# Substitutions in a nanobody against a Mycolicibacterium DNA ligase

The surface that this nanobody covered on the ATP-dependent DNA ligase of Mycolicibacterium consisted mostly of loops beside a short strand. It offered a nonpolar patch, an acidic side chain and a stretch of accessible backbone. All structures and binding outcomes described here were computed by a model, and none was measured.

Target sequence, possibly a single domain of the ligase: MRATTEAVIVGAFAGHRGEVGTLVLAAHDEAGQLVLLGQVGTGFSGAERRRLATLLAGTEVSAPPVAVGASMSGVQWFKPRYVGEVAYREYHAGKGLRHASWKGLRSEPASGVCLPRDAGAAPG

Starting nanobody: QVQLQESGGGLVQPGGSLRLSCAASGSISGFRSVGWYRQDPGKGRELVALIGMFGSTEYAGSVKGRFTISRDNAKNTVYLEMSSLKPEDTAVYYCNANLNLGGGGTEDFWGQGTQVTVSS

The two are predicted to dock like this:
């Protein structure tokens, strides 16, 4: 059974042909801080990836808008402006979304996007 | 490690044109930006043009409208088309590639530079 959540696009890896690849996603915690939510690499058409590249190009930034770990090399960061919806199996604080699949862009303001329910008690 | 090699520099008269190329030893598609800086004798290195991972461009004000940056990811090459060259464009031009690191820092890779001289 898959849940859905809104998520703020904060970064992307390059895809096979230099297209937008896997997206890096964020949401606000209970303190109102923007934190990593997870990544999504499936559920996109090629046309959607090209549309995202055009849309996100105007929002590039040099520094991540969220705290990131060493495994995030090769990411282009973006202002936390655009919101999408992802389907996922579960969310664990500290580990992120599991089995995320892209469902499309949404018009909701990024400031209102909050973390989904933590499926476990333990942080990752 | 990526290695960068510039070519296309030389001597040109004012009003002339040159095309610089920067060949990378590996894929450039994952770099946050690739582009060109230049350095005058006795001055620091200044931005000329950058092109982002997904095609966004940035130019120094002094070259807007005269220079055009492009990239060919299939050939791992970055180009700078320079037109309407002026004596003040005389400099060593360096290719740069910038990689975002996972910890939030960055890493720069630089070529050895190619001389452009604009003189009568």
């Amino acid at each position: 059974m898959r849940a859905t959540t809104e998520a703020v696009i904060v970064g992307a890896f390059a895809g096979h042909r230099g297209e937008v690849g896997t997206l890096v996603l964020a949401a606000h915690d209970e303190a109102g801080q923007l934190v990593l939510l997870g990544q999504v690499g499936t559920g996109f058409s090629g046309a959607e990836r090209r549309r995202l590249a055009t849309l996100l190009a105007g929002t590039e930034v040099s520094a991540p808008p969220v705290a990131v770990g060493a495994s995030m090399s090769g990411v282009q960061w973006f202002k936390p402006r655009y919101v999408g919806e992802v389907a996922y199996r579960e969310y664990h604080a500290g580990k992120g979304l599991r089995h995320a699949s892209w469902k499309g862009l949404r018009s909701e303001p990024a400031s209102g996007v909050c973390l989904p329910r933590d499926a476990g008690a333990a942080p990752g | 490690q990526v290695q960068l090699q510039e070519s296309g520099g030389g001597l040109v008269q004012p009003g002339g044109s040159l095309r610089l190329s920067c060949a990378a030893s590996g894929s450039i598609s994952g770099f946050r930006s690739v582009g060109w800086y230049r350095q005058d004798p006795g001055k620091g290195r200044e931005l000329v043009a950058l092109i982002g991972m997904f095609g966004s461009t940035e130019y120094a004000g002094s070259v807007k409208g005269r220079f055009t940056i492009s990239r060919d990811n299939a050939k791992n090459t970055v180009y700078l088309e320079m037109s309407s060259l002026k004596p003040e464009d005389t400099a060593v031009y360096y290719c740069n590639a910038n990689l975002n690191l996972g910890g939030g820092g960055t890493e720069d890779f630089w070529g050895q530079g190619t001389q452009v001289t604009v003189s009568s």

Numbering is sequential along each chain and follows no antibody scheme. At the start, the binder's CDR2 placed Met53 and Phe54 on the patch around target Phe13 and Ala14, while its Ser56 hydrogen-bonded to target Glu60. Arg32 in CDR1 rested against target Ser62. In CDR3, Asn100 and Gly102 formed hydrogen bonds with the target loop from Ser73 to Val75. This design served as the first lead.

## R32E and N100Y

With R32E in CDR1 and N100Y in CDR3, computed binding went down sharply. Binder Arg32 had packed on target Ser62, and binder Asn100 had bonded to the backbone of target Gly74 and Val75. The variant could not be placed reliably, so the charge reversal, the bulky ring or both may have been responsible.

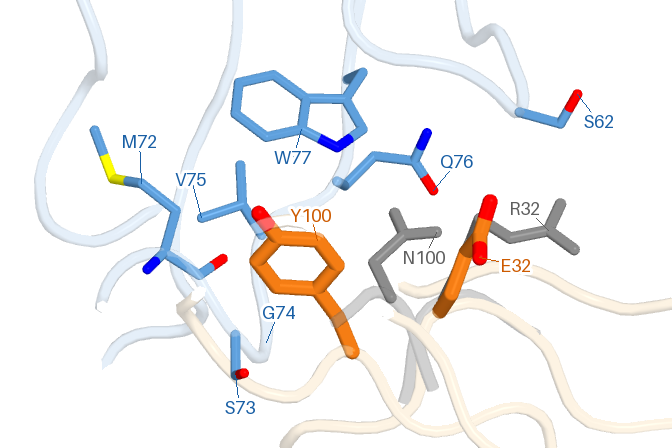
R32E and N100Y laid onto the earlier pose, with old side chains gray, new ones orange and target residues, including Ser62 and Met72 to Trp77, blue. Throughout, dashed lines are the polar contacts of just the one model drawn; a bond that most other predictions lack is treated as absent in the text.

## L99Y

The CDR3 substitution L99Y produced a large predicted loss. The leucine had only grazed target Gly74, and no dependable pose emerged for the tyrosine. So light an original contact did not explain the size of the loss.

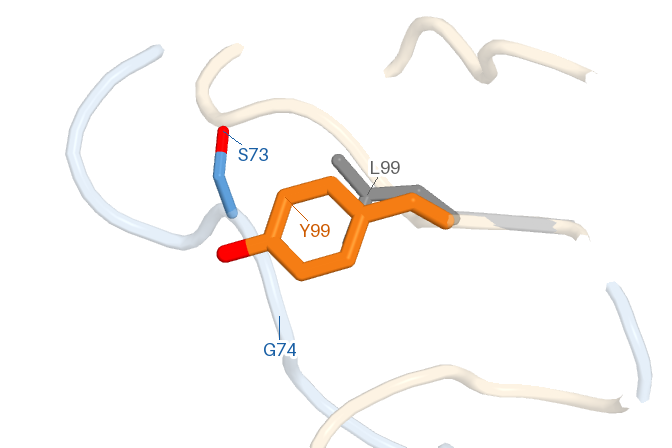
L99Y laid onto the earlier pose beside target Ser73 and Gly74.

## R32I and F54N

Combining R32I with F54N sent computed binding far down and left the pose uncertain. Binder Phe54 had lain against target Ala12, Phe13, Ala14, Glu19, Val20, Gln76 and Phe78. A small polar amide would probably cover this largely nonpolar patch poorly, although the removal of binder Arg32 may also have contributed.

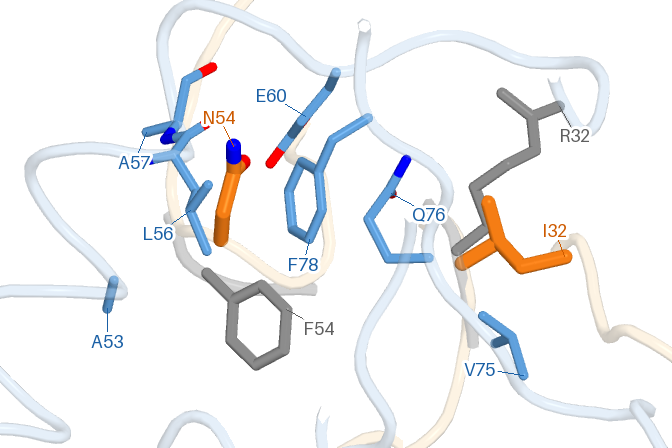
F54N and R32I superimposed on the earlier pose, with target residues including Glu60, Gln76 and Phe78.

## R32P and G103S

A predicted loss followed R32P and G103S. Binder Arg32 had met target Ser62, whereas Gly103 in CDR3 had merely brushed target Val68, Gly69 and Ala70. Both substitutions restrict backbone freedom and might have reshaped their loops, but there was no trustworthy pose to check this against.

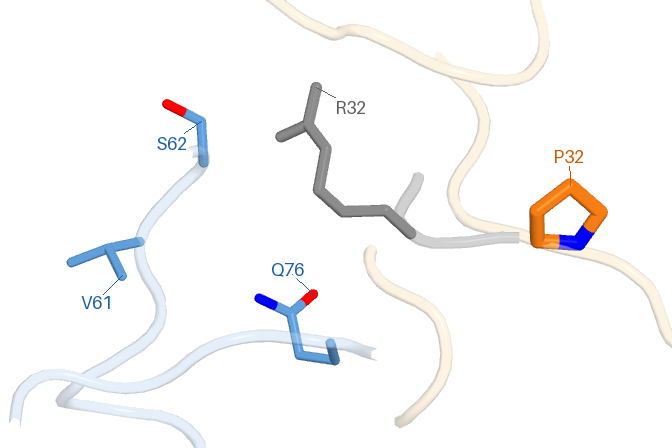
R32P laid onto the earlier pose near target Val61, Ser62 and Gln76.

## L101F and G104D

The variant carrying L101F and G104D in CDR3 showed a large predicted loss. Binder Leu101 had lightly touched target Ser73, and binder Gly104 had skimmed target Pro64 and Val68. The new side chains could not be located with confidence, which left the cause unclear. The starting design remained the current lead.

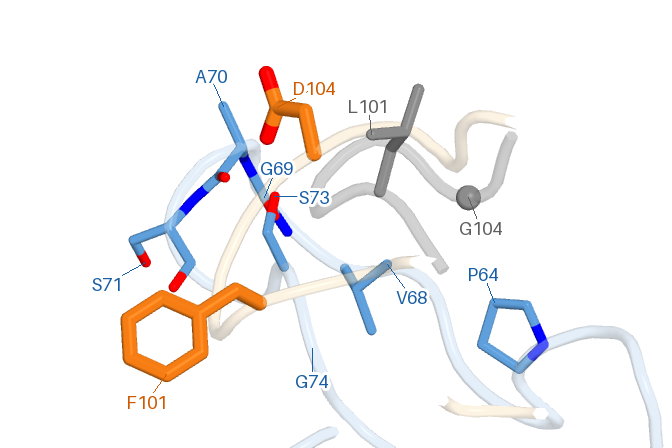
L101F and G104D superimposed on the earlier pose, with target Pro64, Val68 and Ser73 among the residues drawn.

## G52K and L99Y

Computed binding went up when G52K in CDR2 was paired with L99Y. Binder Gly52 had made no steady contact, but the lysine packed against target Glu60 and formed a salt bridge with its carboxylate. Binder Tyr99 now lay on target Ser73 and Gly74, whose small size can let a flat ring approach the backbone.

L99Y alone had caused a large predicted loss, so the lysine made the difference between the two variants, perhaps by anchoring a pose in which the ring could pack. A substitution's value can thus depend on the rest of the sequence. Both were carried forward in the new lead.

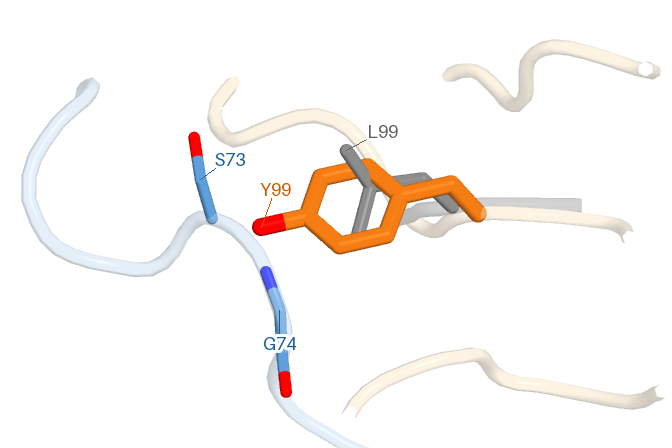
L99Y beside target Ser73 and Gly74.

## Y99T and L101H

Against the current lead, Y99T with L101H gave a predicted loss. Neither new residue kept steady contact with the target, and the tyrosine's packing on target Ser73 and Gly74 disappeared. Binder Asn100 and Gly102 also lost their backbone hydrogen bonds to that loop, suggesting that one or both replaced side chains had helped position CDR3.

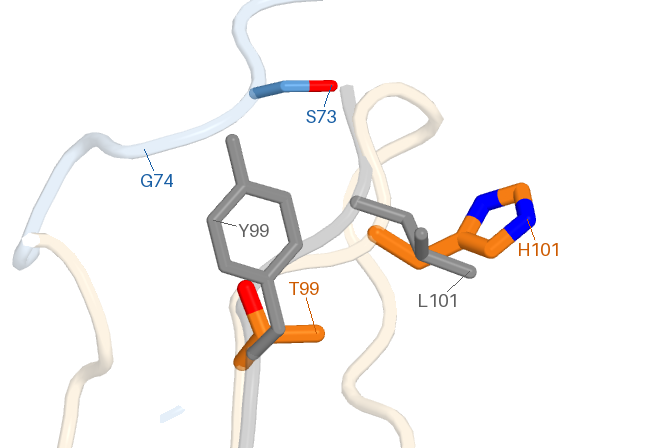
Y99T and L101H near target Ser73 and Gly74.

## M53F and G104S

Computed binding dropped steeply with M53F and G104S, and no reliable pose was found. Binder Met53 had packed on target Ala14 and Gln76, while binder Gly104 had scarcely reached target Ser62 and Pro64. A rigid ring may have fitted poorly where flexible methionine had lain, but the two effects were not separated.

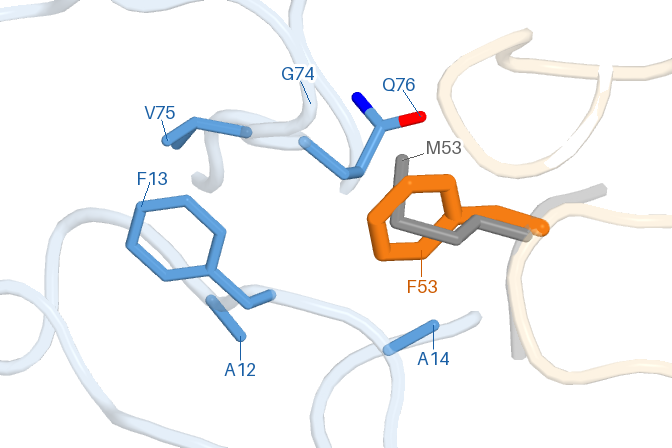
M53F with target Ala12 to Ala14 and Gly74 to Gln76.

## G102A

The CDR3 substitution G102A left computed binding essentially unchanged. In place of the glycine's backbone hydrogen bond to target Ser73, the alanine packed on target Met72 and Ser73. Binder Ser56 also lost its bond to target Glu60. The new packing may have offset these losses, and the substitution was not kept.

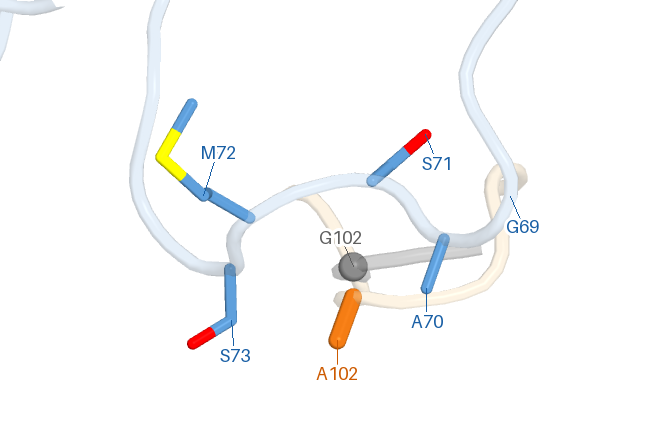
G102A beside target Gly69 to Ser73.

## K52G and S56T

K52G and S56T together brought a large predicted loss, with no dependable pose. Both original CDR2 residues had engaged target Glu60, the lysine through a salt bridge and the serine through a hydrogen bond. Removing the lysine was a plausible cause, since Gly52 and Tyr99 had already fared poorly together in the binder.

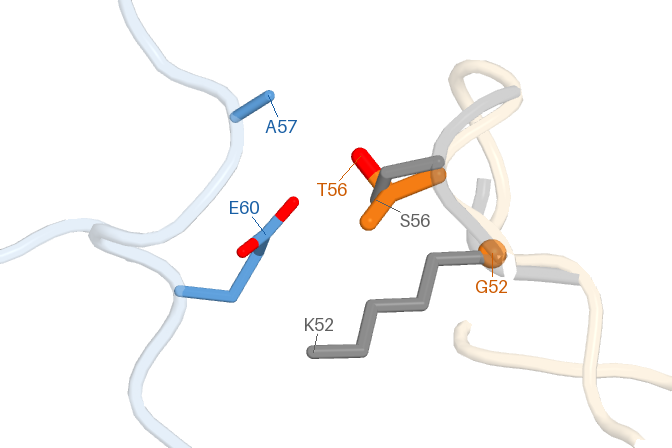
K52G and S56T laid onto the earlier pose near target Ala57 and Glu60.

## F54I and G102D

With F54I and G102D, computed binding went far down and the variant could not be positioned confidently. Isoleucine is nonpolar but lacks the broad face that binder Phe54 had presented to the patch around target Phe13 and Phe78. The aspartate, meanwhile, added charge where binder Gly102 had bonded to target Ser73. Either change could have been costly.

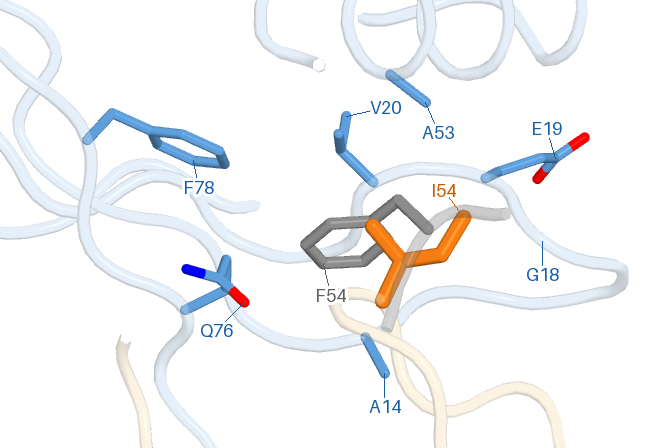
F54I among target residues including Ala14, Val20, Gln76 and Phe78.

## K52N and G104R

A large predicted loss accompanied K52N and G104R. Asparagine is shorter than lysine and neutral, so it could not have preserved the salt bridge to target Glu60. Binder Gly104 had made only glancing contacts. This pointed toward binder position 52, although the pose was unresolved and neither substitution was isolated.

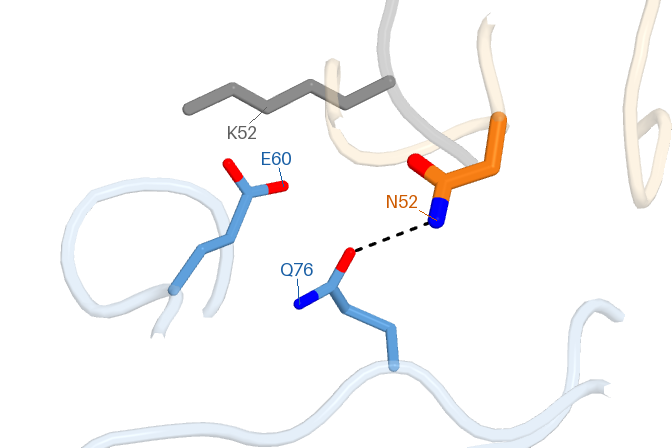
K52N near target Glu60 and Gln76.

## N100S

The single substitution N100S produced a large predicted gain. Like the asparagine, binder Ser100 made a backbone-to-backbone hydrogen bond with target Gly74 and bonded to the backbone of target Val75. It also packed on both residues and added a hydrogen bond to target Trp77. The shorter side chain probably fitted closer to the loop while still satisfying its polar groups.

Elsewhere, binder Ser56 gained packing on target Ala57, and binder Gly102 lost its bond to target Ser73. This variant became the current lead.

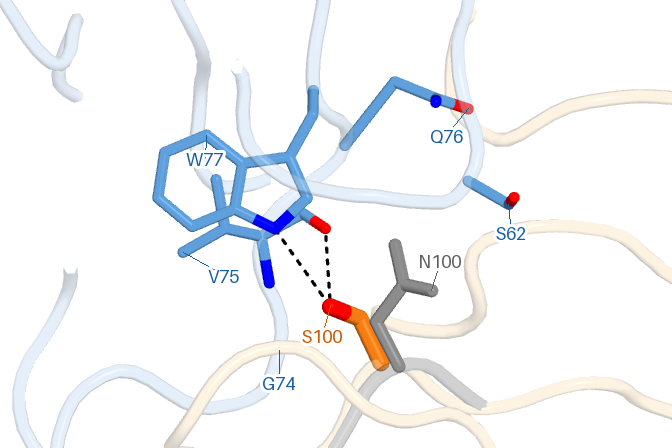
N100S with target Ser62 and Gly74 to Trp77.

## R32W

On its own, R32W drove computed binding sharply down. The arginine had packed on target Ser62, and the tryptophan variant had no reliable placement. A flexible, charged side chain may suit this polar site better than a bulky ring. The earlier losses involving glutamate, isoleucine and proline were also consistent with a preference for arginine.

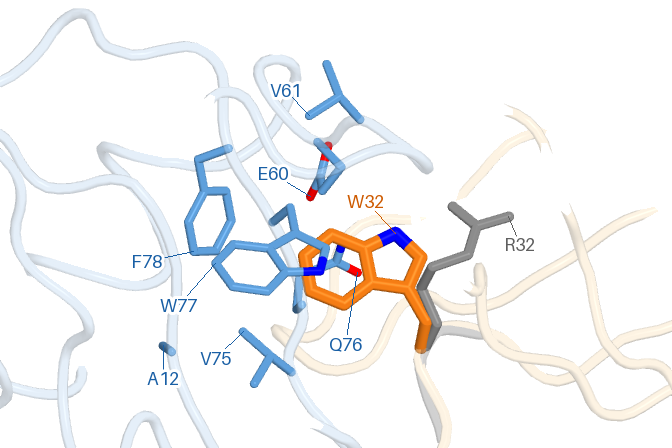
R32W laid onto the earlier pose, with target residues including Glu60, Val61 and Trp77.

## S29L and G104R

Pairing S29L in CDR1 with G104R in CDR3 gave a predicted gain. Binder Leu29 brushed target His16 as well as Ala14, Gly15 and Gly18, which the serine had already touched. Binder Arg104 grazed target Ala70, whereas the glycine had skimmed target Ser62 to Pro64 and Val68.

Binder Ser56 lost its packing on target Ala57, and binder Gly103 lost a backbone hydrogen bond with target Gly69. These contacts did not explain the gain. Both substitutions were carried forward into the current lead.

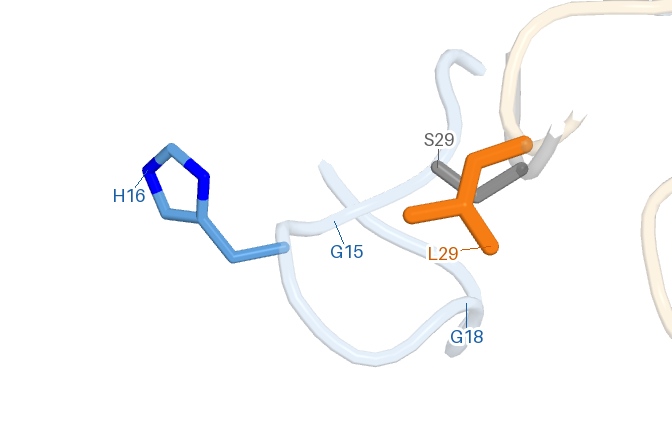
S29L beside target Gly15, His16 and Gly18.

## L29K and R104K

Computed binding fell a long way with L29K and R104K. Both lysines made only faint contacts, the first with target Ala14 to His16 and the second with target Ala70. In CDR2, Phe54 gained packing on target Ala53, but Lys52 lost its packing on target Glu60 and Ser56 lost its hydrogen bond there. These distant changes suggested a shift of the binder, which could not be assigned to either substitution.

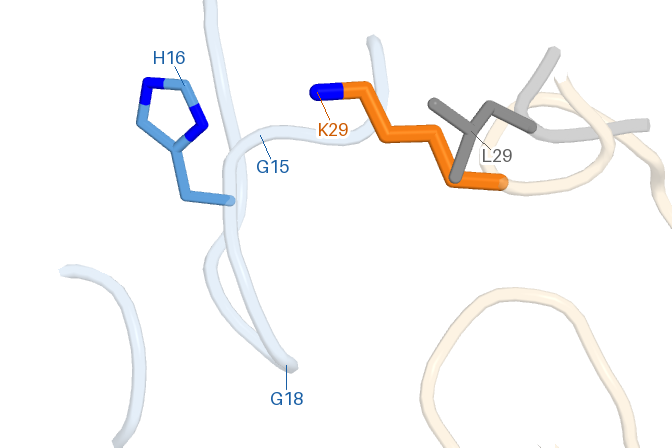
L29K beside target Gly15, His16 and Gly18.

## E58K and L101R

E58K in CDR2 and L101R in CDR3 made no appreciable difference to computed binding. Binder position 58 had no steady contact before or after, and position 101 still only grazed target Ser73, so the added positive charge apparently found no partner. Binder Leu29 gained packing on target His16, while binder Ser56 lost its bond to target Glu60. The current lead was retained.

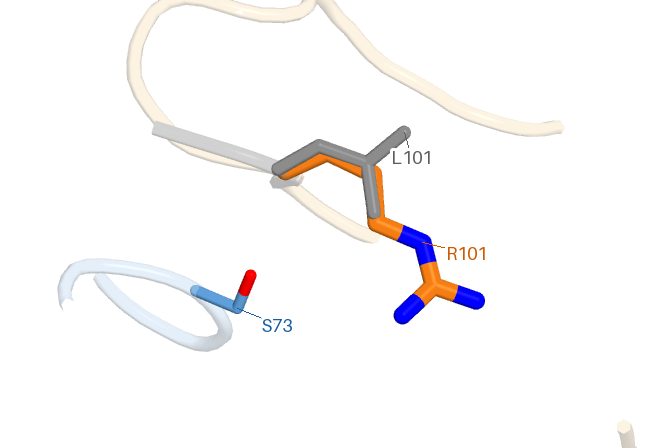
L101R near target Ser73.

## S56G and E58K

Computed binding held about level with S56G and E58K. The glycine gave up the hydrogen bond to target Glu60, the lysine made no lasting contact, and binder Leu29 again packed on target His16. The serine's bond therefore appeared dispensable in this setting. Neither substitution was kept.

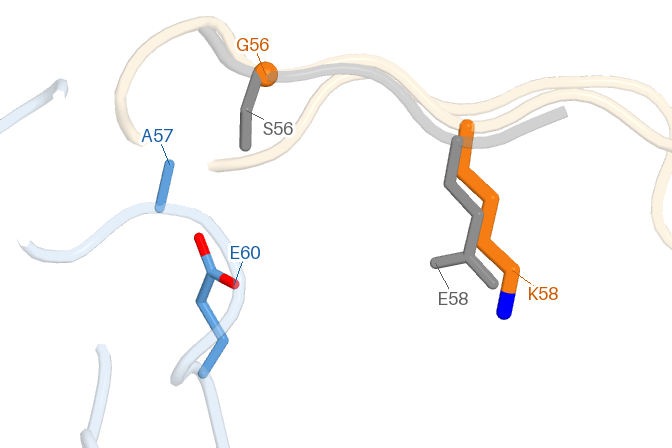
S56G and E58K with target Ala57 and Glu60.

## The final design: S29L, G52K, L99Y, N100S and G104R

The best design overall carried these five substitutions. It showed a large predicted gain over the starting nanobody, and its interface was modelled with confidence.

Final sequence: QVQLQESGGGLVQPGGSLRLSCAASGSILGFRSVGWYRQDPGKGRELVALIKMFGSTEYAGSVKGRFTISRDNAKNTVYLEMSSLKPEDTAVYYCNANYSLGGRGTEDFWGQGTQVTVSS

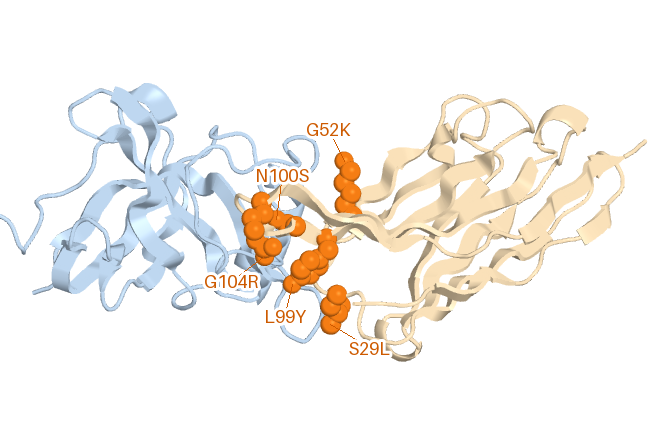
The whole final complex, with the target pale blue, the binder pale orange and the side chains that differ from the start as orange spheres.

## What this target wants from a binder

In CDR2, the predictions favored a long, positive side chain, Lys52, opposite target Glu60. Beside it, flexible Met53 and aromatic Phe54 covered the patch around target Ala14 and Gln76, although their replacements were tested only alongside other substitutions. In CDR3, the predictions favored small, hydroxyl-bearing Ser100 against target Gly74, Val75 and Trp77, with Tyr99 lying on target Ser73 and Gly74 provided that binder Lys52 was present. In CDR1, they favored keeping Arg32 against target Ser62. Binder Leu29 and Arg104 were favored as a pair, despite their light contacts.

The changes to avoid in the binder, judged by computed binding, were replacing Arg32, removing the charge of Lys52, disturbing Met53 or Phe54, and placing lysines at both 29 and 104. Positions 56, 58, 101 and 102 tolerated certain substitutions, but none brought a predicted gain.